# Antibody Fv design against a Rhizophagus irregularis Crinkler domain

The binder covers a surface made mostly of loops, including the N-terminal tail, on a Crinkler effector N-terminal domain-containing protein from Rhizophagus irregularis. All structures and binding outcomes here are computed predictions, and none comes from an assay.

Target sequence: MPPKKAPIYCLVNGDPENSVFGIKYDKNTTVDELKEIIYTKKKNAFADIDYPDLTLYKVNINLNTDNPQRTALTTPNATIVGDFGGQVLRPMDNIEEKFPTPANGHIHVIVDVPAVPATIGK

Starting Fv: VH: EVKLQESGAELVKPGASVKLSCKASGYTFTDYLMDWVKQRPGQGLEWIGNIDPKNGDTNYNEKFKNKATLTVDTSSSTAYMQLSSLTSDDSAVYYCARTEPGDDDDDDDDEIFWGQGTSVTVSS VL: DIVMTQSQKFMSTSVGDRVSITCKASQNNVLDASWYQQKPGKSPKPLIYWSDDRNTGVPDRFTGSRSGTDFTLTISNVQSEDLADYFCEQDVNDRPTFGAGTKLELK

Predicted complex (target, then binder):
């Protein structure tokens, strides 16, 4: 039996359900630090942008049941706020406070990547 | 040092009950869950359930709900599992394991520790 | 029920080799797996949790990975003390299930 505290499970917006990935964190981890960890872990997906230009959305998509949010993962033009109930995470937000009991088998974060590189020239 | 000392081997008759013990030392007993796992030769590992020593709350695998009863004695730092209405299918090695409840994120003691196992043999 | 399938019951290897033991989850909600080592007459020893984190005291030659519902334990530079049974585990909804195990043997 693993430690009971699950990782934060993330999905890049538009990726298939089986591309979910987990991020380990500690009690001091902020959203800004989570962005950097995600950027490093998914480096090839983010080659033309900088990590601060990622926008992270808090969600709670249950993969343990069939439900509308899970179905929206395969729906063309699904929106992070409208279809997933996503709430923007602020860079200084504490991960443990935003996700005090992250459930296993759920997606907790949707990663929004700018369509045009926003960091060119920074 | 974390240690889980399980009770000795049991040879029992069909239809009887047996109560296995798991004595914990080297940590605060009420800070961690105690899980129980069954292992039969060739059958692999099966999770039976767990108990929170802080309040006595239990979670059972549905398969074992009418077979196993988990209790604790916090004064002796000992977890117990009673197996009832024994059959030959209950012949196995039974392990206790200390697990982290998931409400503390930076404890370097959140590793899982296993007892040495208790062999139960049900024989006519 | 979530089934963890270890399709290889036995694997033969030699000291110094690299071996990969595989485990497949029956459901997409299995996002991580744990790995255990068990030697004859001993209790299971935790190796890997959350797919790729080593437990305390586990040598670097043990690595874990995930691709979708496929989980892999890789042992590089196999040593004679690595001969054991290896089990994967999932823990969705705090209801663990285990693979049937893979026995690693010397050629």
């Amino acid at each position: 039996m693993p430690p009971k505290k699950a990782p934060i499970y993330c999905l890049v917006n538009g990726d298939p359900e089986n591309s979910v990935f987990g991020i380990k964190y500690d009690k001091n981890t902020t959203v800004d630090e989570l962005k950097e960890i995600i950027y490093t872990k998914k480096k090839n997906a983010f080659a033309d942008i900088d990590y601060p230009d990622l926008t992270l959305y808090k969600v709670n998509i249950n993969l343990n049941t069939d439900n509308p949010q899970r179905t929206a993962l395969t729906t063309p033009n699904a929106t992070i706020v409208g279809d997933f109930g996503g709430q923007v995470l602020r860079p200084m937000d504490n991960i443990e406070e935003k996700f005090p009991t992250p459930a296993n088998g759920h997606i907790h974060v949707i990663v929004d990547v700018p369509a045009v590189p926003a960091t060119i020239g920074k | 040092e974390v240690k889980l000392q399980e009770s000795g081997a049991e040879l029992v008759k069909p239809g009887a009950s047996v109560k296995l013990s798991c004595k914990a030392s080297g940590y605060t007993f009420t800070d961690y869950l105690m899980d129980w796992v069954k292992q039969r030769p060739g059958q692999g590992l099966e999770w039976i359930g767990n108990i929170d020593p802080k309040n006595g709350d239990t979670n059972y695998n549905e398969k074992f709900k009418n077979k196993a009863t988990l209790t604790v004695d916090t004064s002796s730092s000992t977890a117990y599992m009673q197996l009832s209405s024994l059959t030959s299918d209950d012949s196995a090695v039974y392990y206790c394991a200390r697990t982290e409840p998931g409400d503390d994120d930076d404890d370097d003691d959140d590793e899982i520790f296993w007892g040495q196992g208790t062999s139960v043999t049900v024989s006519s | 029920d979530i089934v963890m399938t270890q399709s290889q019951k036995f694997m033969s290897t030699s000291v110094g080799d690299r071996v990969s033991i595989t485990c497949k989850a029956s459901q997409n909600n299995v996002l991580d797996a744990s790995w255990y080592q068990q030697k004859p007459g001993k209790s299971p020893k935790p190796l890997i949790y959350w797919s790729d984190d080593r437990n305390t005291g586990v040598p670097d030659r043990f690595t874990g990975s995930r691709s979708g519902t496929d989980f892999t334990l890789t042992i590089s530079n196999v040593q004679s003390e690595d001969l054991a049974d290896y089990f994967c585990e999932q823990d969705v909804n705090d209801r663990p299930t285990f693979g049937a195990g893979t026995k690693l043997e010397l050629k």

Binder residues are marked HC (heavy chain) or LC (light chain), and unmarked residues belong to the target. Numbering is sequential along each chain and follows no antibody scheme. Each step mutates the baseline, the best design so far, and is compared with it.

Step 1. HC P101A, LC Y49L and LC D53G change a proline that grazes Lys4, a framework tyrosine against Pro3, and an aspartate salt-bridged to Lys24. The predicted verdict is an impaired binder, and the baseline stays. LC Leu49 packs on Pro2 and Pro3, but glycine cannot pair with Lys24, which may be part of the cost.

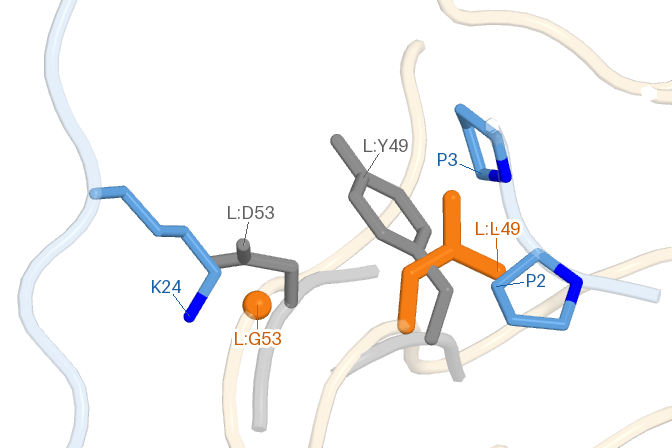
LC Y49L and D53G near Pro2, Pro3 and Lys24, with old side chains gray, new ones orange and target residues blue. The close-ups each come from a single predicted structure, whose polar contacts are dashed; only those that persist from model to model count as bonds in the text.

Step 2. HC L33T, HC I112V and LC D91A alter residues that respectively skim Lys4, pack on Met1 and Pro2, and rest on Pro2. The variant is predicted to preserve affinity and is not kept. HC Thr33 packs on Lys4, while HC Val112 leaves Met1. LC Ala91 retains both the Pro2 contact and a backbone hydrogen bond to Asn104, which needs no particular side chain.

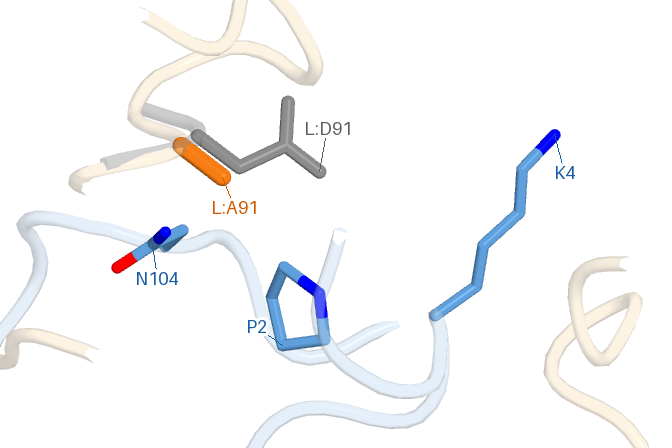
LC D91A with Pro2, Lys4 and Asn104.

Step 3. HC E100S changes a residue bonded backbone to backbone with Lys4, while HC D104N and LC D52E change residues without steady contacts. The computed call is favorable, and this becomes the baseline. HC Ser100 keeps the bond and packs on Pro3, and HC Asn104 brushes the target. LC Glu52 forms a salt bridge with Lys41, plausibly through its longer reach.

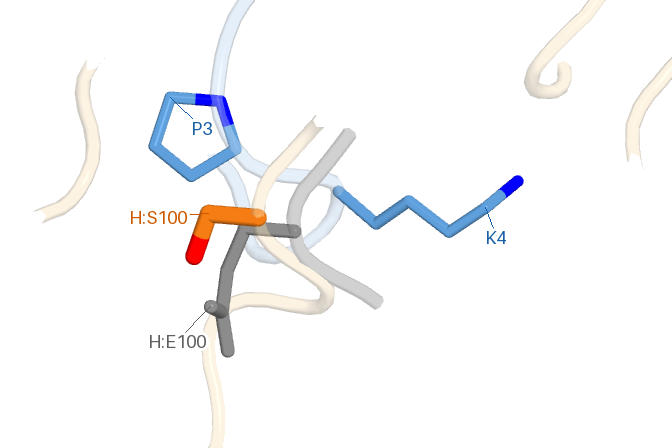
HC E100S with Pro3 and Lys4.

Step 4. HC D110E lengthens a side chain lying on Pro3, and LC N29P replaces one that packs on Leu63 and Asn64 and hydrogen-bonds to the latter. The pair is expected to weaken the complex greatly and is dropped. HC Glu110 shifts to Lys4. LC Pro29 still packs, but its ring cannot supply the hydrogen bond, a possible cause.

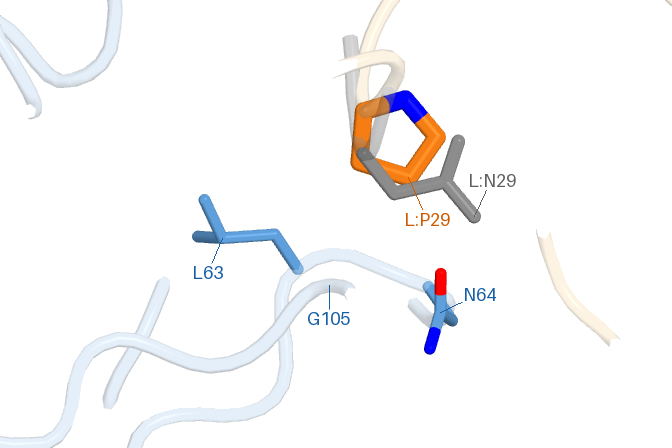
LC N29P with Leu63, Asn64 and Gly105.

Step 5. HC N104S, LC D91A and LC D94G replace a glancing contact, a side chain hydrogen-bonded to Asn104, and a salt bridge to Lys4. The modelled result is an impaired binder, which is set aside. LC Ala91 bonds only through its backbone, and LC Gly94 has no steady contact. Removing both acids near Lys4 may leave its charge poorly compensated.

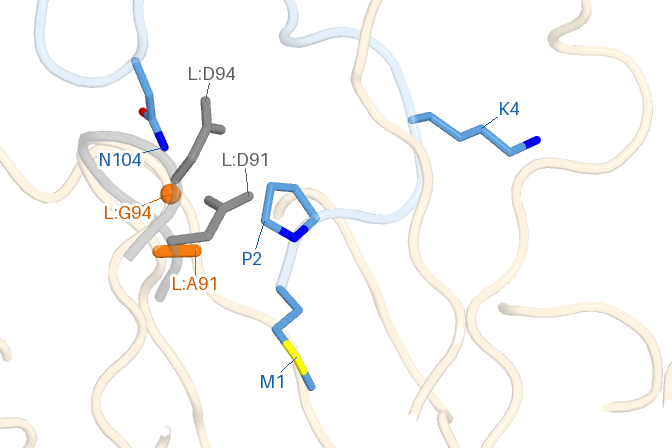
LC D91A and D94G with Met1, Pro2, Lys4 and Asn104.

Step 6. HC L33S and HC I112V shrink side chains on Lys4 and Met1, and HC N104D changes one that skims Lys5, Lys27 and Glu96. Predicted affinity is about the same, so the baseline stands. Both packing contacts fade, and HC Asp104 has no steady partner, suggesting that these contacts matter little here.

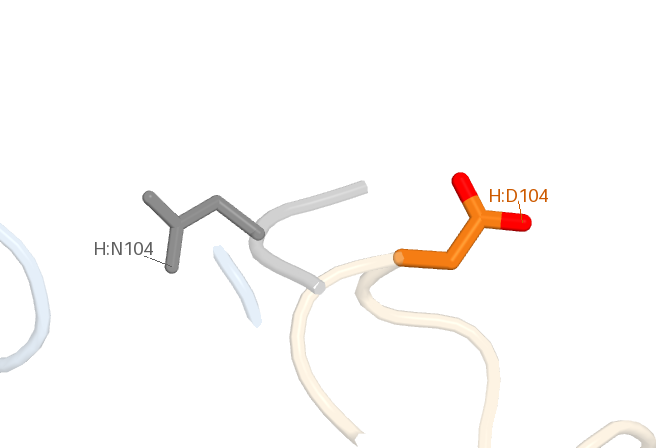
HC N104D, with the old binder laid onto the new pose and no target residue close enough to draw.

Step 7. HC I112V trims the contact with Met1, and LC D94G removes the acid paired with Lys4. The prediction is favorable, and both are carried forward. HC Val112 and LC Gly94 only graze their partners, but LC Asp91 gives up its hydrogen bond to Asn104 and takes over the Lys4 salt bridge. That handover, impossible in step 5, may explain the different outcome.

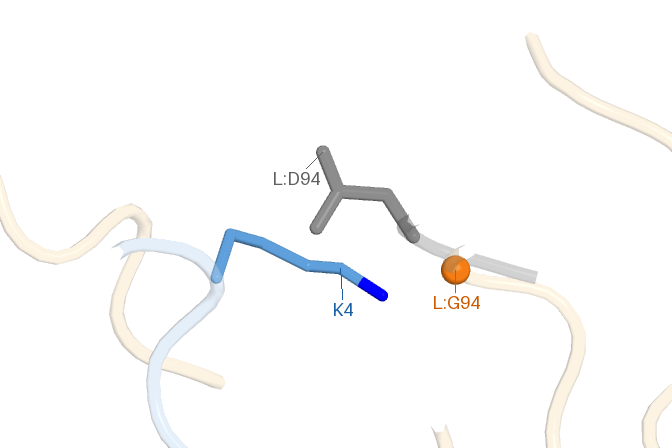
LC D94G with Lys4.

Step 8. HC P101S, HC G102P and LC D91A affect a backbone bond to Lys5, a glycine skirting the tail, and the Lys4 salt bridge. The set is expected to weaken the complex and is discarded. The bridge disappears, as do the CDR-H3 backbone bonds to Lys4 and Lys5. Lost charge pairing and a reshaped loop could both contribute.

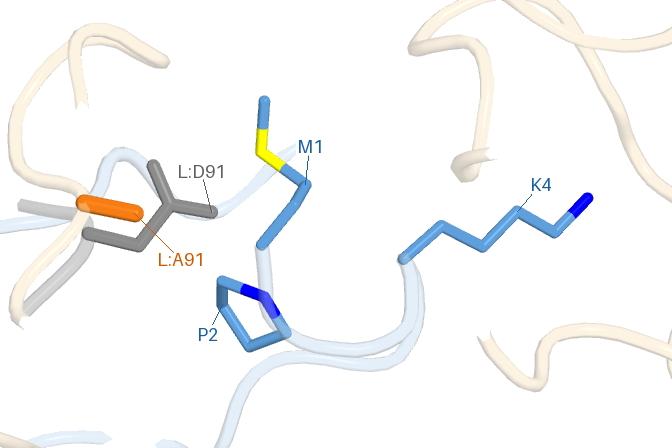
LC D91A with Met1, Pro2 and Lys4.

Step 9. LC D32S shortens a residue that packs on and hydrogen-bonds to Tyr9, and LC N55A changes one without steady contact. The model gives an equivalent binder, and neither is kept. LC Ser32 only brushes Tyr9, and HC Ser100 loses its hold on the tail. Added packing by LC Tyr49 and LC Trp50 on the tail prolines may compensate.

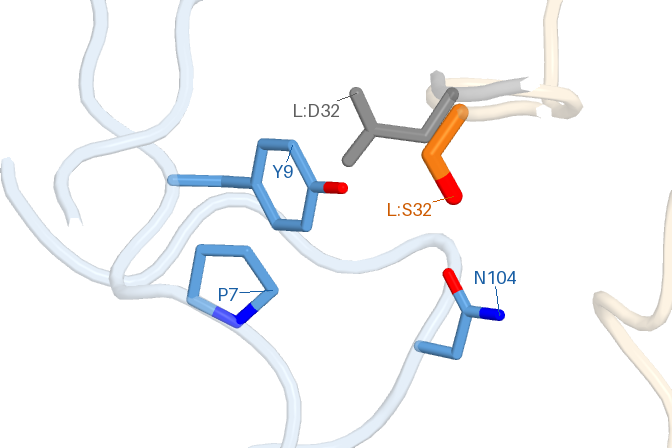
LC D32S with Pro7, Tyr9 and Asn104.

Step 10. LC L31V shortens a leucine spanning Tyr9, Val20, Leu63 and Gly105, and LC E89L replaces a glutamate hydrogen-bonded to the Met1 backbone. The variant is predicted to lower affinity and is not adopted. LC Val31 packs only on Tyr9 and Val20, LC Leu89 cannot make the hydrogen bond, and the Lys41 salt bridge is lost. Either mutation could be responsible.

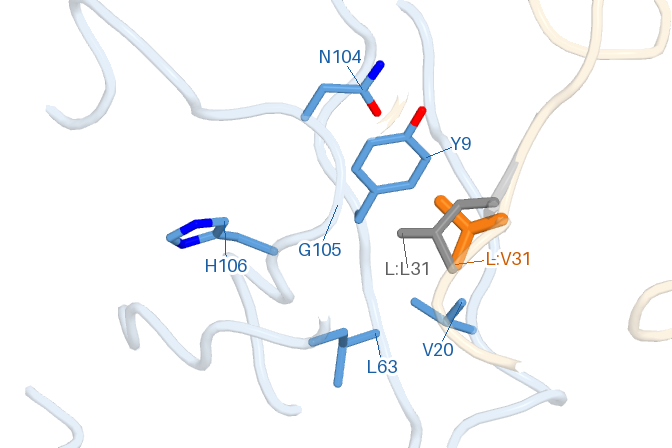
LC L31V with Tyr9, Val20, Leu63 and Gly105.

Step 11. LC N29Q extends the residue bonded to Asn64, and LC V92L enlarges one lightly touching Asn64, Asn104 and Gly105. The computed call is strongly unfavorable, so the baseline holds. LC Leu92 packs on Asn104, but LC Gln29 loses Asn64. Together with step 4, this suggests that the site needs both the amide and the length of asparagine.

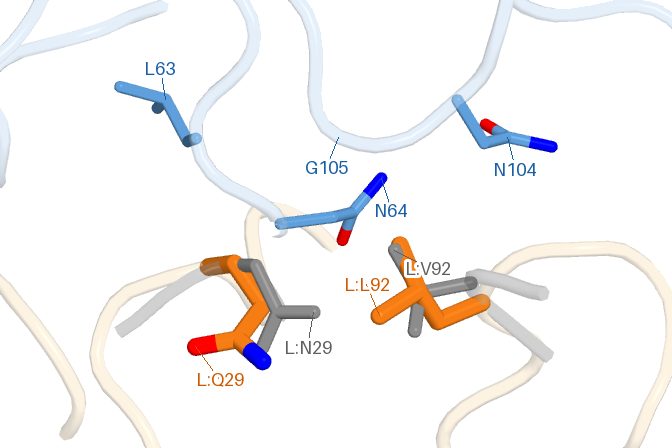
LC N29Q and V92L with Leu63, Asn64, Asn104 and Gly105.

Step 12. HC D110A trims a side chain on Pro3, and LC V92F puts a ring in place of the valine near Asn64 and Asn104. A much weaker complex is expected, and the pair is dropped. HC Ala110 still packs on Pro3, and LC Phe92 makes only light contacts. LC Asn29, though unmutated, swaps Asn64 for the Leu63 backbone, perhaps displaced by the ring.

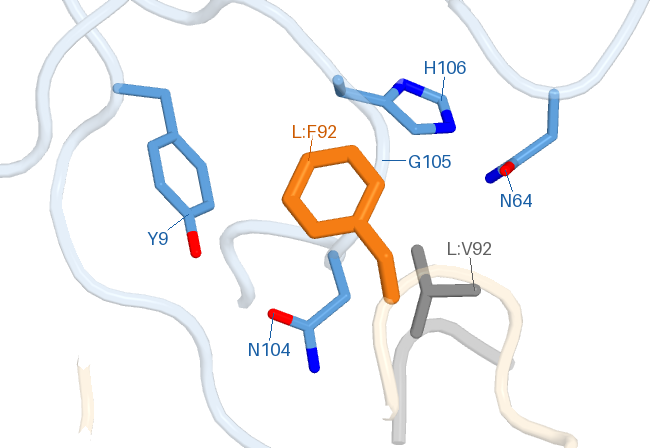
LC V92F with Asn64, Asn104 and Gly105.

Step 13. HC N50Y, HC D110N and LC W50Y replace residues that respectively graze Lys4, pack on Pro3, and cover Pro3, Pro7 and Lys24. The predicted verdict is an impaired binder, leaving the baseline in place. Neither new HC residue makes steady contact. LC Tyr50 bonds to the Lys5 backbone but leaves Pro3, so reduced packing on that proline is a plausible cost.

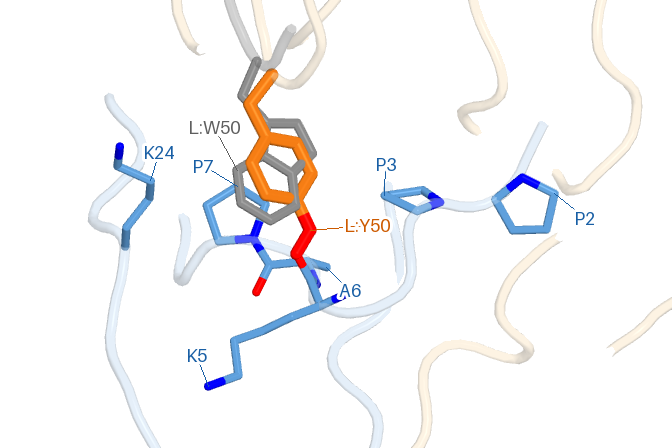
LC W50Y with Pro3, Lys5, Pro7 and Lys24.

Step 14. HC T99V removes a hydroxyl from a residue against Met1, and LC V92L enlarges the valine that skims Asn104. The variant is predicted to enhance affinity and becomes the baseline. HC Val99 packs on Met1 and Lys4, and LC Leu92 on Asn104, so added nonpolar contact probably helps. This also points to LC N29Q as the likelier problem in step 11.

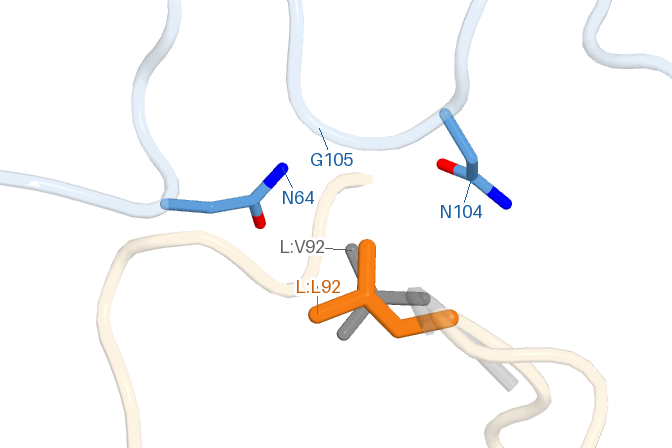
LC V92L with Asn64, Asn104 and Gly105.

Step 15. HC P101L, LC D32S and LC D53Q change residues that respectively bond to the Lys5 backbone, bond to Tyr9, and now barely reach Lys24. The computed call is favorable, and all three are kept. HC Leu101 and LC Ser32 preserve those hydrogen bonds, while LC Gln53 packs on Lys24. The longer glutamine may help, though its effect is not isolated.

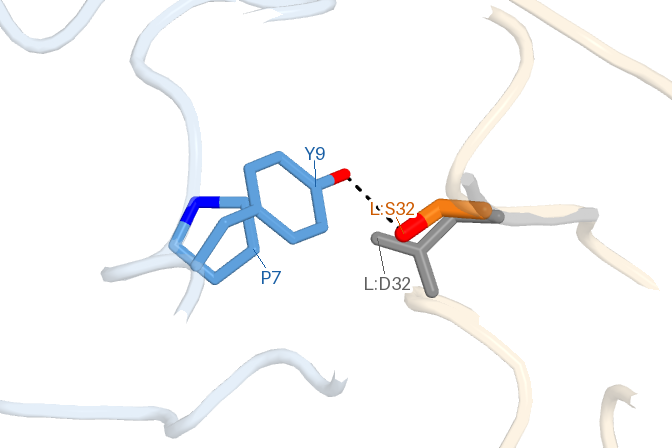
LC D32S with Pro7 and Tyr9.

Step 16. HC S100Y, HC L101G and LC L92V alter the residues with backbone bonds to Lys4 and Lys5 and the leucine on Asn104. The set is expected to weaken the complex and is not kept. HC Tyr100 holds the serine's contacts, but flexible HC Gly101 loses the Lys5 bond and LC Val92 only skims Asn104. These losses seem to outweigh a new salt bridge from HC Asp35 to Lys4.

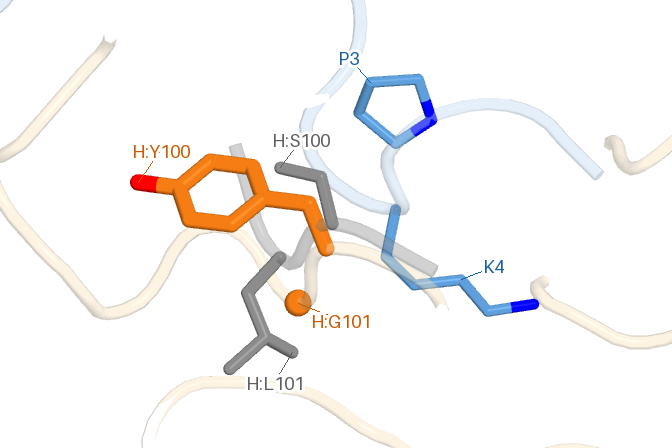
HC S100Y and L101G with Pro3 and Lys4.

The best design is that of step 15, predicted to bind far better than the start and with a confidently modelled interface. It carries HC T99V, E100S, P101L, D104N and I112V, and LC D32S, D52E, D53Q, V92L and D94G.

Final Fv: VH: EVKLQESGAELVKPGASVKLSCKASGYTFTDYLMDWVKQRPGQGLEWIGNIDPKNGDTNYNEKFKNKATLTVDTSSSTAYMQLSSLTSDDSAVYYCARVSLGDNDDDDDDEVFWGQGTSVTVSS VL: DIVMTQSQKFMSTSVGDRVSITCKASQNNVLSASWYQQKPGKSPKPLIYWSEQRNTGVPDRFTGSRSGTDFTLTISNVQSEDLADYFCEQDLNGRPTFGAGTKLELK

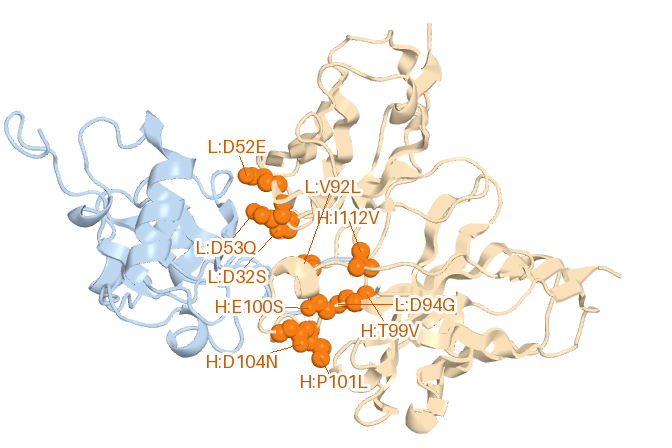
The whole final complex, with the target pale blue, the binder pale orange and side chains that differ from the start as orange spheres.

The predictions favor a binder that grips the tail between both chains. Met1 sits against HC Val99, HC Trp114 and LC Pro96, with its backbone bonded to LC Tyr36 and LC Glu89. LC Tyr49 and LC Trp50 offer aromatic faces to the tail prolines, HC Ser100 and HC Leu101 pair with the Lys4 and Lys5 backbone, and LC Asp91 supplies an acid for Lys4.

Beyond the tail, the favored designs have LC Asn29 bonded to Asn64, leucines at LC positions 31 and 92, a small polar LC Ser32 for Tyr9, LC Gln53 along Lys24, and LC Glu52 reaching Lys41. Since mutations come in groups, these preferences are inferences. The clearest thing to avoid is disturbing LC Asn29, directly or with a bulky ring at LC position 92, because every large predicted loss breaks its bond to Asn64. The predictions also disfavor removing both LC acids near Lys4, and designs with alanine, serine or glycine at HC position 101.